Scientist: The target is an acylphosphatase from Chloroflexota, possibly just one domain of it, and the binder is a nanobody, numbered sequentially rather than by an antibody scheme.

Target: MPPKPGETVRVHVWVRGRVQGVGFRAHVEYYARRIGVSGWVRNVGRDMVEAVAQGTRDETQRFIEMVKQGPRASRVDESRIEWEEADGDLVDFSVRKSL

Starting nanobody: DVQLVESGGGSVQAGGSLRLSCAASGKSLRLFAMGWFRQAPGKEREGVAAGFAIFGRTYYADSVKGRFTVSLDNAENTVYLQMNSLKPEDTALYYCAAVFYDRSRSLRLEDYTYWGQGTQVTVSS

Modelled complex:
């Protein structure tokens, strides 16, 4: 059953490629706030960025497209998207410590 | 901390099959490469198979390609090794291992951080 209009959904995104040292996390944070999603973004290892967003279906879809495109200096070689149960504790968008 | 527990070892006749399981506990290993190593009596431990679940990548030693299949279940935090067409030379103590994904894209023993205690596989001629 599809989510009801206005229902909060959660998406988890991993991208790999030239995605670190190119302003990727700042780019994601900036546009996430303009879209209006809550969640976070972080570097993982040396070639991956991991992000989570919660919002409406339309907002999270826009978030996914923004992350897959990345900033001008980046190159996204692979991506993986998973939909998850929404978490009521996400109330802003932040950059988290790298793993 | 992270603990790895192997199961599924045993004795089979040549040509038979076994399926090994390795359950991880302590924390999620989604960002880890997980794999299998083995040590036969009087030989050095060697890499058998490994995988990284997020992007679906797998690696195999030449000696087991086409006979063994590694698979990962992120929901169960478990890696499996399906061993078909077993040979007496596959007899060994099999170890499960894990490492953070960016350290290893290979079967190099020294890259792996966490290790199980091993499960014995014995293949009779």
């Amino acid at each position: 059953m599809p989510p009801k209009p206005g229902e909060t959904v959660r998406v988890h995104v991993w991208v790999r490629g030239r995605v670190q040292g190119v302003g990727f996390r700042a780019h994601v944070e900036y546009y996430a706030r303009r879209i209006g999603v809550s969640g976070w973004v972080r570097n993982v290892g040396r070639d991956m960025v991991e992000a989570v967003a919660q919002g409406t279906r339309d907002e999270t879809q826009r978030f996914i497209e923004m992350v897959k495109q990345g900033p001008r200096a980046s190159r996204v070689d692979e991506s993986r998207i998973e939909w998850e149960e929404a978490d009521g504790d996400l109330v802003d968008f932040s950059v988290r410590k790298s793993l | 901390d992270v603990q790895l527990v192997e199961s599924g070892g045993g004795s089979v006749q040549a040509g038979g099959s076994l399926r090994l399981s390795c359950a991880a506990s302590g924390k999620s290993l989604r960002l880890f490469a997980m794999g299998w190593f083995r040590q036969a009596p009087g030989k050095e431990r060697e890499g058998v198979a490994a995988g990284f679940a997020i992007f679906g990548r797998t690696y195999y030693a030449d000696s087991v390609k086409g006979r063994f299949t590694v698979s990962l279940d992120n929901a169960e935090n478990t890696v499996y090794l399906q061993m078909n067409s077993l040979k007496p030379e596959d007899t060994a103590l099999y170890y499960c291992a894990a490492v953070f994904y960016d350290r290893s894209r290979s079967l190099r023993l020294e890259d792996y951080t966490y290790w199980g205690q091993g499960t014995q596989v014995t293949v009779s001629s």

Where is the site?

Colleague: On the target's strands around Trp14, Arg16 and Met48, and the adjoining loop at Gly45 to Asp47. All structures and binding outcomes here are computed, not measured.

Scientist: The first candidate has Phe100→Tyr and Asp102→Glu in CDR3. Phe100 rests against target Gly45 and Leu99, and Asp102 hydrogen-bonds to target Arg46's backbone. What happens to binding?

Colleague: It is predicted to become much weaker, with no reliable pose. The added hydroxyl or the longer acid may fit poorly, but their effects can't be separated.

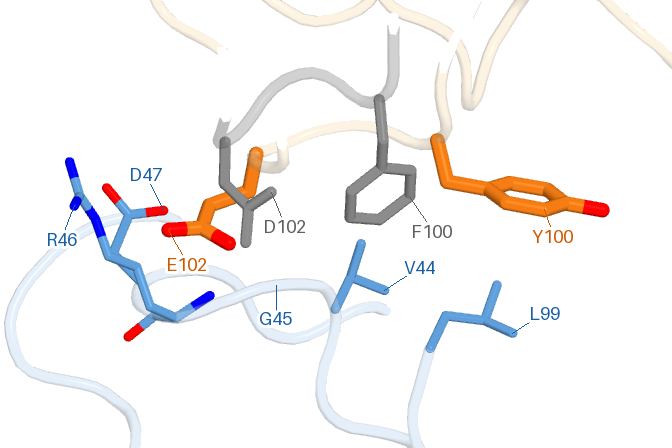
Binder Phe100→Tyr and Asp102→Glu near target Gly45, Arg46 and Leu99, with old side chains gray, new ones orange and target residues blue. Each close-up shows one of several predicted models, with close polar atoms joined by dashes; the discussion ignores those that don't recur across predictions.

Scientist: Does Phe100→Ile, replacing that ring against target Gly45 and Leu99, damage the interface?

Colleague: Yes, predicted binding suffers. The nanobody sits differently, and Ile100 makes no lasting contact. The ring may help anchor this design.

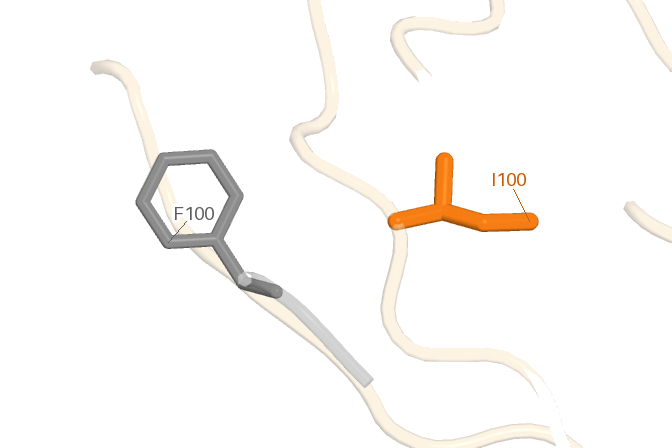
Binder Phe100→Ile with the designs superimposed and no target residue near enough to draw.

Scientist: In CDR2, Phe55 nestles among target Trp14, Arg16, Met48, Glu78 and Ser79. Tighter or looser after Phe55→Met?

Colleague: Much looser, by prediction, and no dependable pose emerges. A flexible chain probably can't replace a flat ring there.

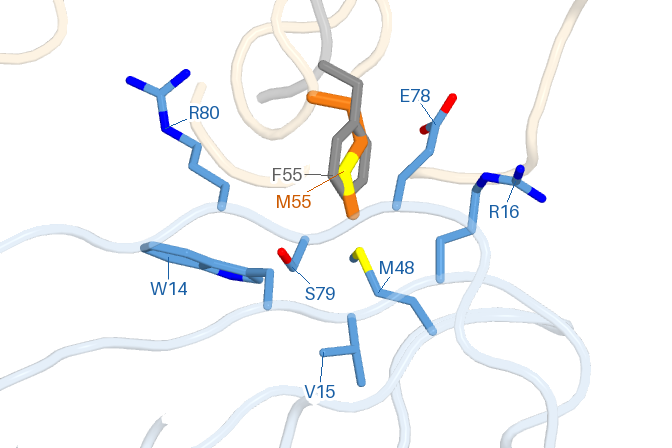
Binder Phe55→Met near target Trp14, Arg16 and Met48.

Scientist: Would you keep or drop Phe55→Tyr, in the same pocket?

Colleague: Drop it; predicted binding falls sharply, leaving the placement uncertain. The ring survives, so perhaps the pocket can't accommodate the hydroxyl.

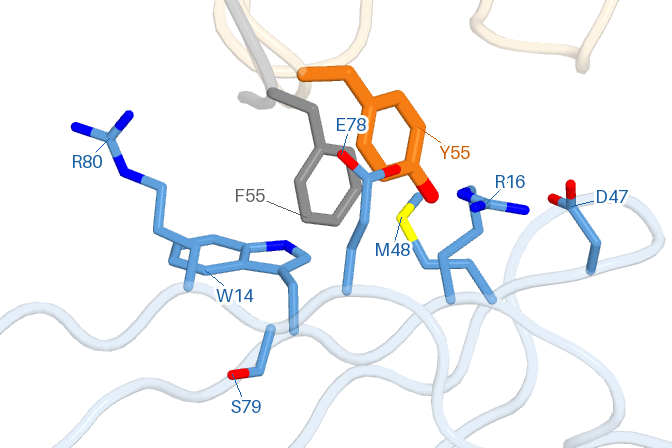
Binder Phe55→Tyr, overlaid on the baseline pose near target Trp14, Arg16 and Glu78.

Scientist: CDR3's Arg105 only grazes target Arg16 and Asp47. Does Arg105→Gly bind more tightly than the baseline, our best design so far?

Colleague: No, predicted binding is essentially unchanged, so the baseline stays. Gly105 has no stable contact. Binder Tyr101 loses its hold on target Val44 but settles against Asp47, and binder Phe100 leaves target Gly45. The arginine seems dispensable.

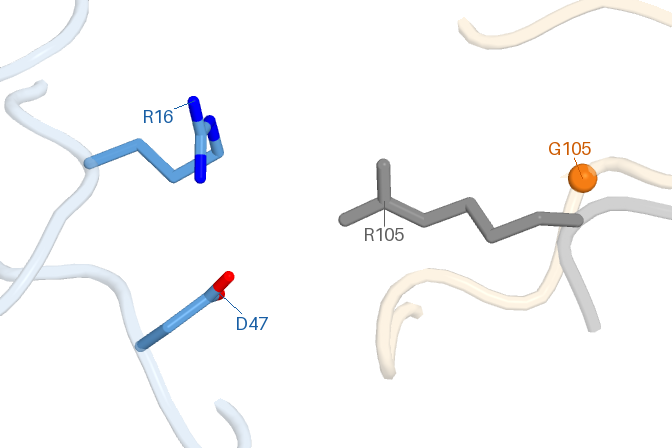
Binder Arg105→Gly near target Arg16 and Asp47.

Scientist: What do Phe55→Asp, in the pocket by target Trp14, and Asp102→Trp, at the bond to target Arg46's backbone, do together?

Colleague: Predicted binding becomes far weaker, without a credible pose. Burying an acid near target Glu78 could be costly, as could swapping a small hydrogen-bond acceptor for a bulky ring.

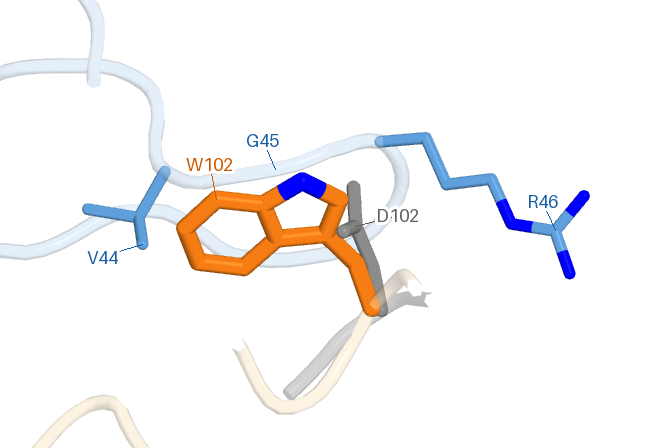
Binder Asp102→Trp, overlaid on the baseline pose near target Val44, Gly45 and Arg46.

Scientist: CDR1's Leu31 touches target Val44. CDR2's Arg57 forms a salt bridge with target Glu78 but lies near the like-charged Arg16. Do Leu31→Tyr and Arg57→Tyr harm the interface?

Colleague: No, they likely benefit binding, and this becomes the baseline. Tyr31 keeps target Val44, adds Glu50 and Leu99, and hydrogen-bonds to Glu50. Tyr57 hydrogen-bonds to both target Arg16 and Glu78, plausibly relieving repulsion. Either substitution could be responsible.

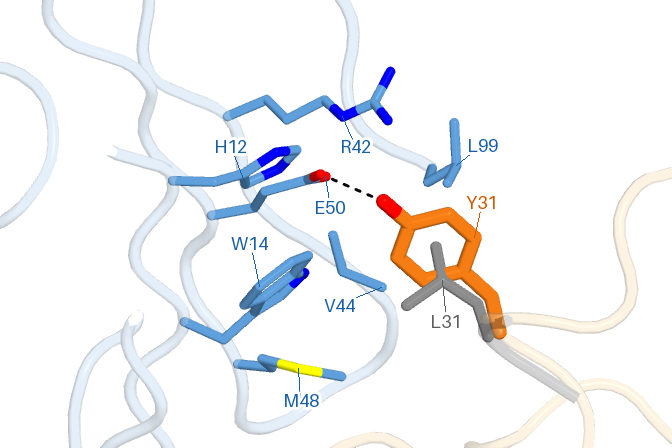
Binder Leu31→Tyr near target Val44, Glu50 and Leu99.

Scientist: Next come Tyr31→Asn, at those contacts with target Val44, Glu50 and Leu99, and Ala33→Ile, where the alanine has no regular target contact. Tighter or looser?

Colleague: Tighter in the prediction, and both carry forward. Asn31 hydrogen-bonds to target Trp14 and Glu50 while still touching Val44, and binder Arg30 gains a salt bridge to target Glu84. The compact amide may suit those polar partners. Ile33 also stays off the target, though an indirect contribution is possible.

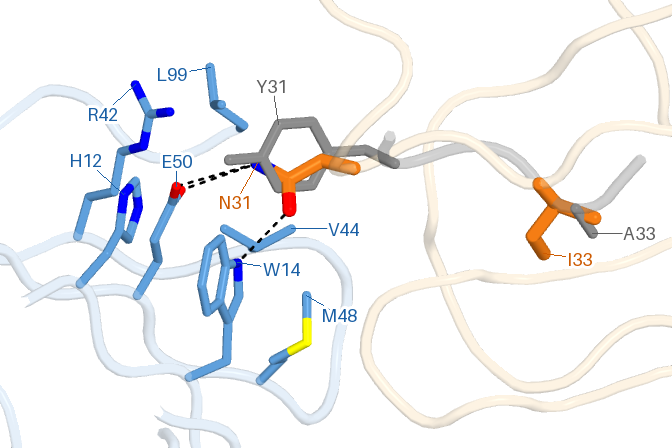
Binder Tyr31→Asn and Ala33→Ile, with target Trp14, Val44 and Glu50.

Scientist: Arg30 lies on target Trp14, hydrogen-bonds to His12 and pairs with Glu82 and Glu84. Keep or drop Arg30→Glu?

Colleague: Drop it; modelled binding suffers badly and no pose is convincing. An acid facing two acids probably turns attraction into repulsion.

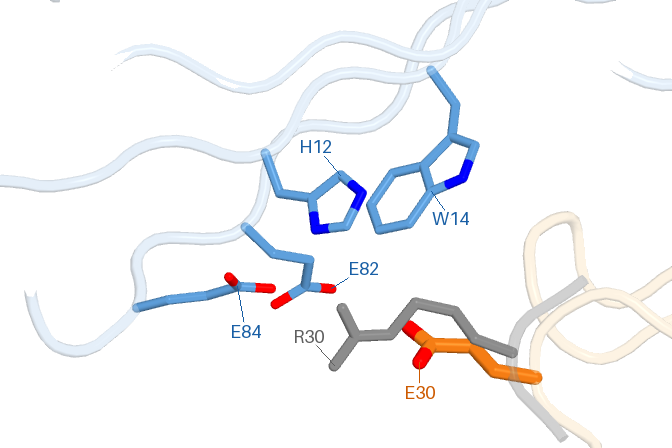
Binder Arg30→Glu near target His12, Trp14, Glu82 and Glu84.

Scientist: Tyr57 bridges target Arg16 and Glu78. Does Tyr57→Pro bind more tightly than the baseline?

Colleague: No, predicted binding is far weaker, with no trustworthy pose. Proline can't make those hydrogen bonds and may distort CDR2.

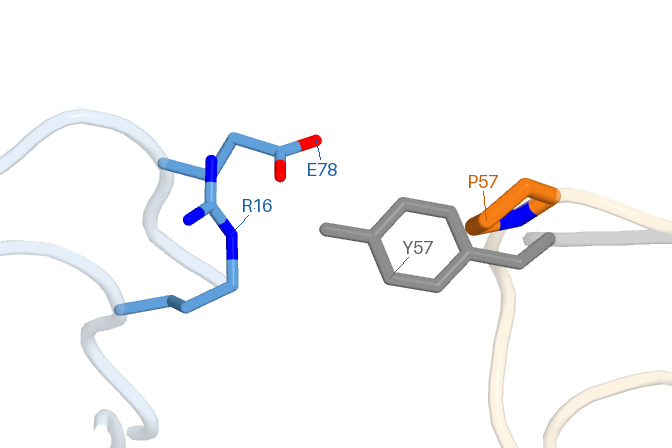
Binder Tyr57→Pro, overlaid on the baseline pose near target Arg16 and Glu78.

Scientist: And what follows from Tyr57→Gln, between the same two partners?

Colleague: Predicted binding weakens. Gln57 hydrogen-bonds to target Arg16, as binder Tyr101 now does, but loses both the bond and the packing with target Glu78. Engaging both partners seems to matter.

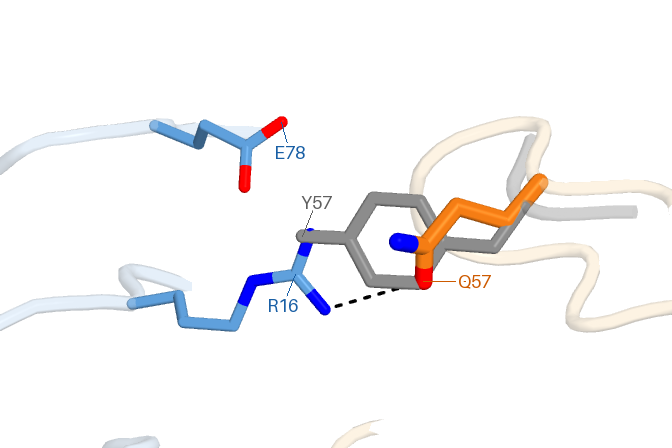
Binder Tyr57→Gln near target Arg16 and Glu78.

Scientist: Does Arg30→Pro with Phe55→Tyr damage the interface? Arg30 holds target His12, Trp14, Glu82 and Glu84, and Phe55's pocket now includes target Arg80.

Colleague: Yes, binding likely suffers severely, and the pose is unresolved. Proline can't form the salt bridges, but the tyrosine might explain the loss by itself.

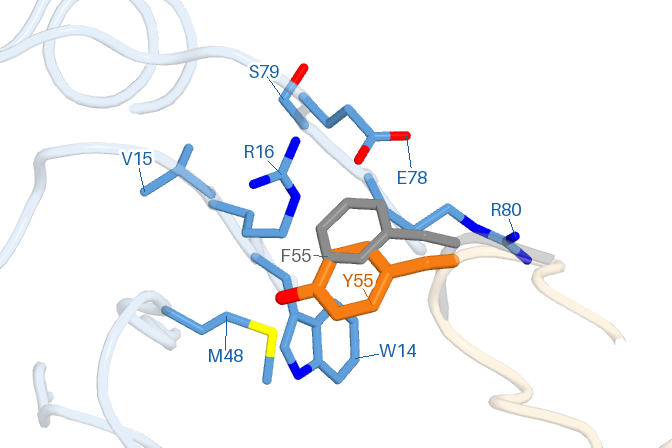
Binder Phe55→Tyr, overlaid on the baseline pose near target Trp14, Met48 and Arg80.

Scientist: Then Phe55→Tyr alone, in that pocket on this baseline: tighter or looser?

Colleague: Far looser in the model, again with no reliable placement. The hydroxyl appears unwelcome in both backgrounds.

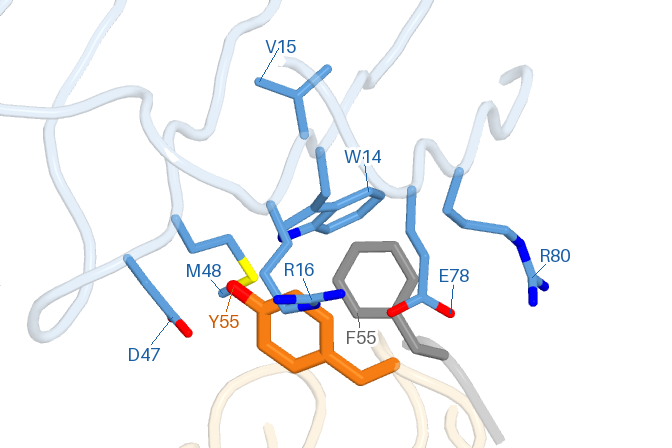
Binder Phe55→Tyr, overlaid on the baseline pose near target Trp14, Arg16 and Met48.

Scientist: Phe100 now leans on target Val44 and Leu99. Keep or drop Phe100→Ile here?

Colleague: Keep it; predicted binding improves greatly, making this the baseline. Ile100 touches only target Leu99, but binder Asn31, Tyr57 and Tyr101 gain packing against target Leu99, Arg16 and Val44, respectively. This substitution hurts the starting design, so its value depends on context. Perhaps, after the changes at 31, 33 and 57, a smaller side chain lets the loops settle closer.

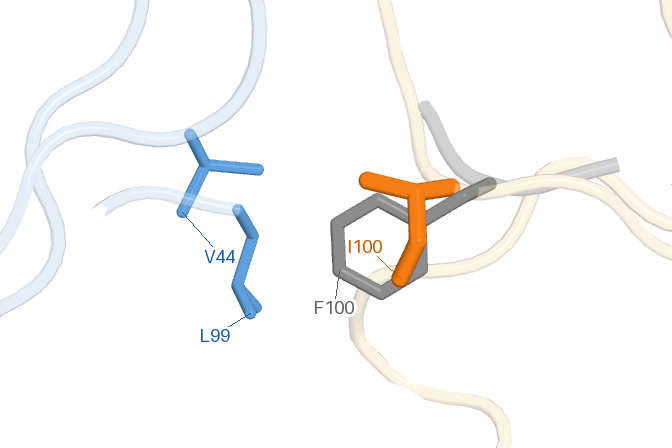
Binder Phe100→Ile near target Val44 and Leu99.

Scientist: Asn31 hydrogen-bonds to target Trp14 and Glu50. Tyr101 covers target Val44, Asp47 and Met48, hydrogen-bonding to Asp47. Does Asn31→Phe with Tyr101→Asn outbind the baseline?

Colleague: No, computed binding is much weaker, and no pose stands out. Phenylalanine can't supply the amide's bonds, and asparagine lacks tyrosine's surface and reach. Either might be decisive.

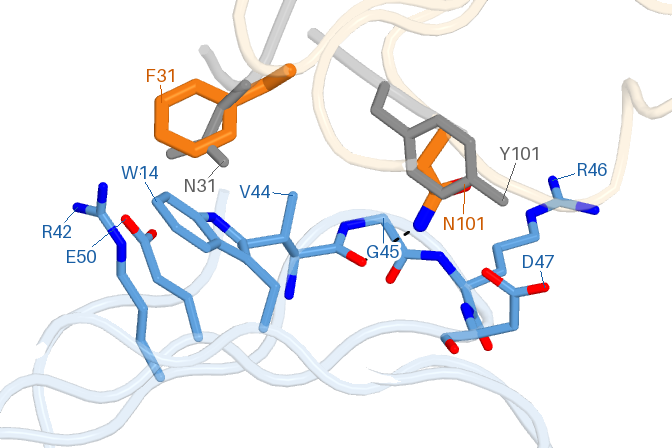
Binder Asn31→Phe and Tyr101→Asn near target Trp14, Val44, Asp47 and Glu50.

Scientist: Ile54 sits against target Trp14 and Arg80, with a backbone hydrogen bond to Arg80. Phe55's pocket now extends to target Val15. What is the effect of Ile54→Thr with Phe55→Leu?

Colleague: Predicted binding becomes much weaker. The pose shifts, Thr54 retains only target Trp14, and Leu55 merely brushes target Met48. Binder Arg30, Tyr57 and Tyr101 also lose contacts. The smaller pair probably underfills the site, though neither substitution is isolated.

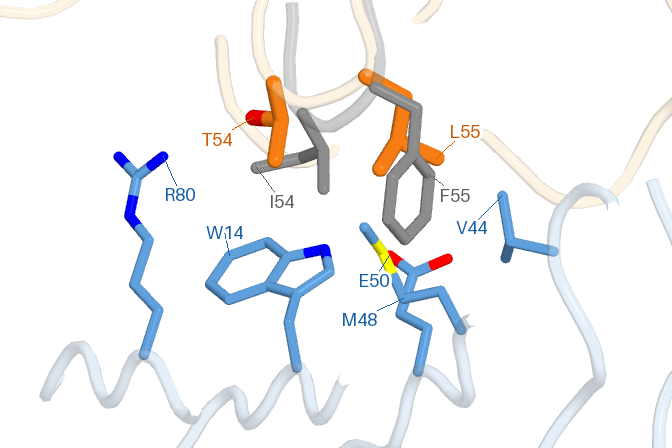
Binder Ile54→Thr and Phe55→Leu, with the designs superimposed near target Trp14, Met48 and Arg80.

Scientist: Arg30 still engages target His12, Trp14, Glu82 and Glu84, while CDR3's Ser104 hydrogen-bonds to target Arg46. Do Arg30→Lys and Ser104→Arg damage the interface?

Colleague: No, binding likely holds about level, and the baseline stays. Lys30 loses target His12 but keeps Trp14 and both salt bridges, suggesting that positive charge is the main need. Arg104 trades the hydrogen bond for packing against target Arg46, despite their like charges. The two effects could offset each other.

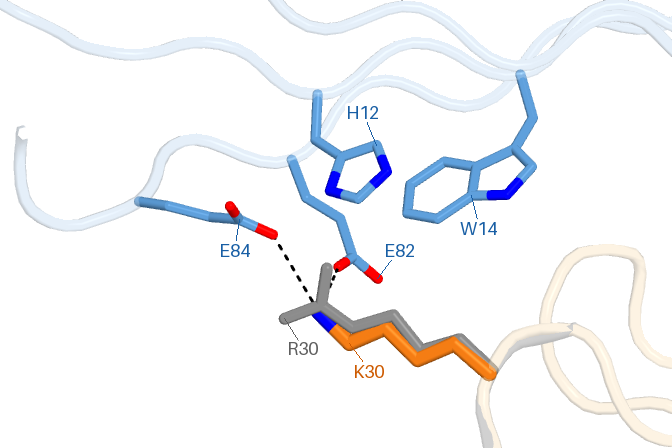
Binder Arg30→Lys near target His12, Trp14, Glu82 and Glu84.

Scientist: Which design comes out best?

Colleague: The one with Leu31→Asn, Ala33→Ile, Arg57→Tyr and Phe100→Ile. It is predicted to bind far better than the start, with a confidently modelled interface.

Final nanobody: DVQLVESGGGSVQAGGSLRLSCAASGKSLRNFIMGWFRQAPGKEREGVAAGFAIFGYTYYADSVKGRFTVSLDNAENTVYLQMNSLKPEDTALYYCAAVIYDRSRSLRLEDYTYWGQGTQVTVSS

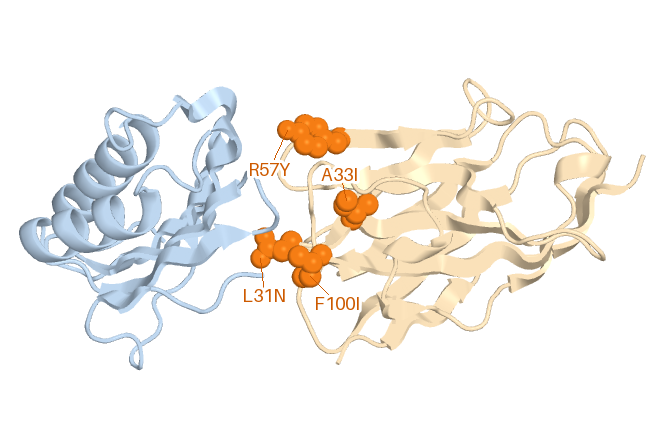
The final complex, with the target pale blue, the binder pale orange and side chains differing from the start as orange spheres.

Scientist: So what does this target want from a binder?

Colleague: The predictions favor Phe55 in the pocket by target Trp14, Arg16 and Met48, with Ile54 beside it. They favor a positive side chain at binder position 30 facing target Glu82 and Glu84, Asn31 bonding to target Trp14 and Glu50, and Tyr57 spanning target Arg16 and Glu78. In CDR3, Ile100 suits target Leu99 once the other substitutions are present. Tyr101 and Asp102 hold the target's loop, though neither is changed alone.

The predictions argue against methionine or tyrosine at binder position 55, an acid at 30, and proline or glutamine at 57.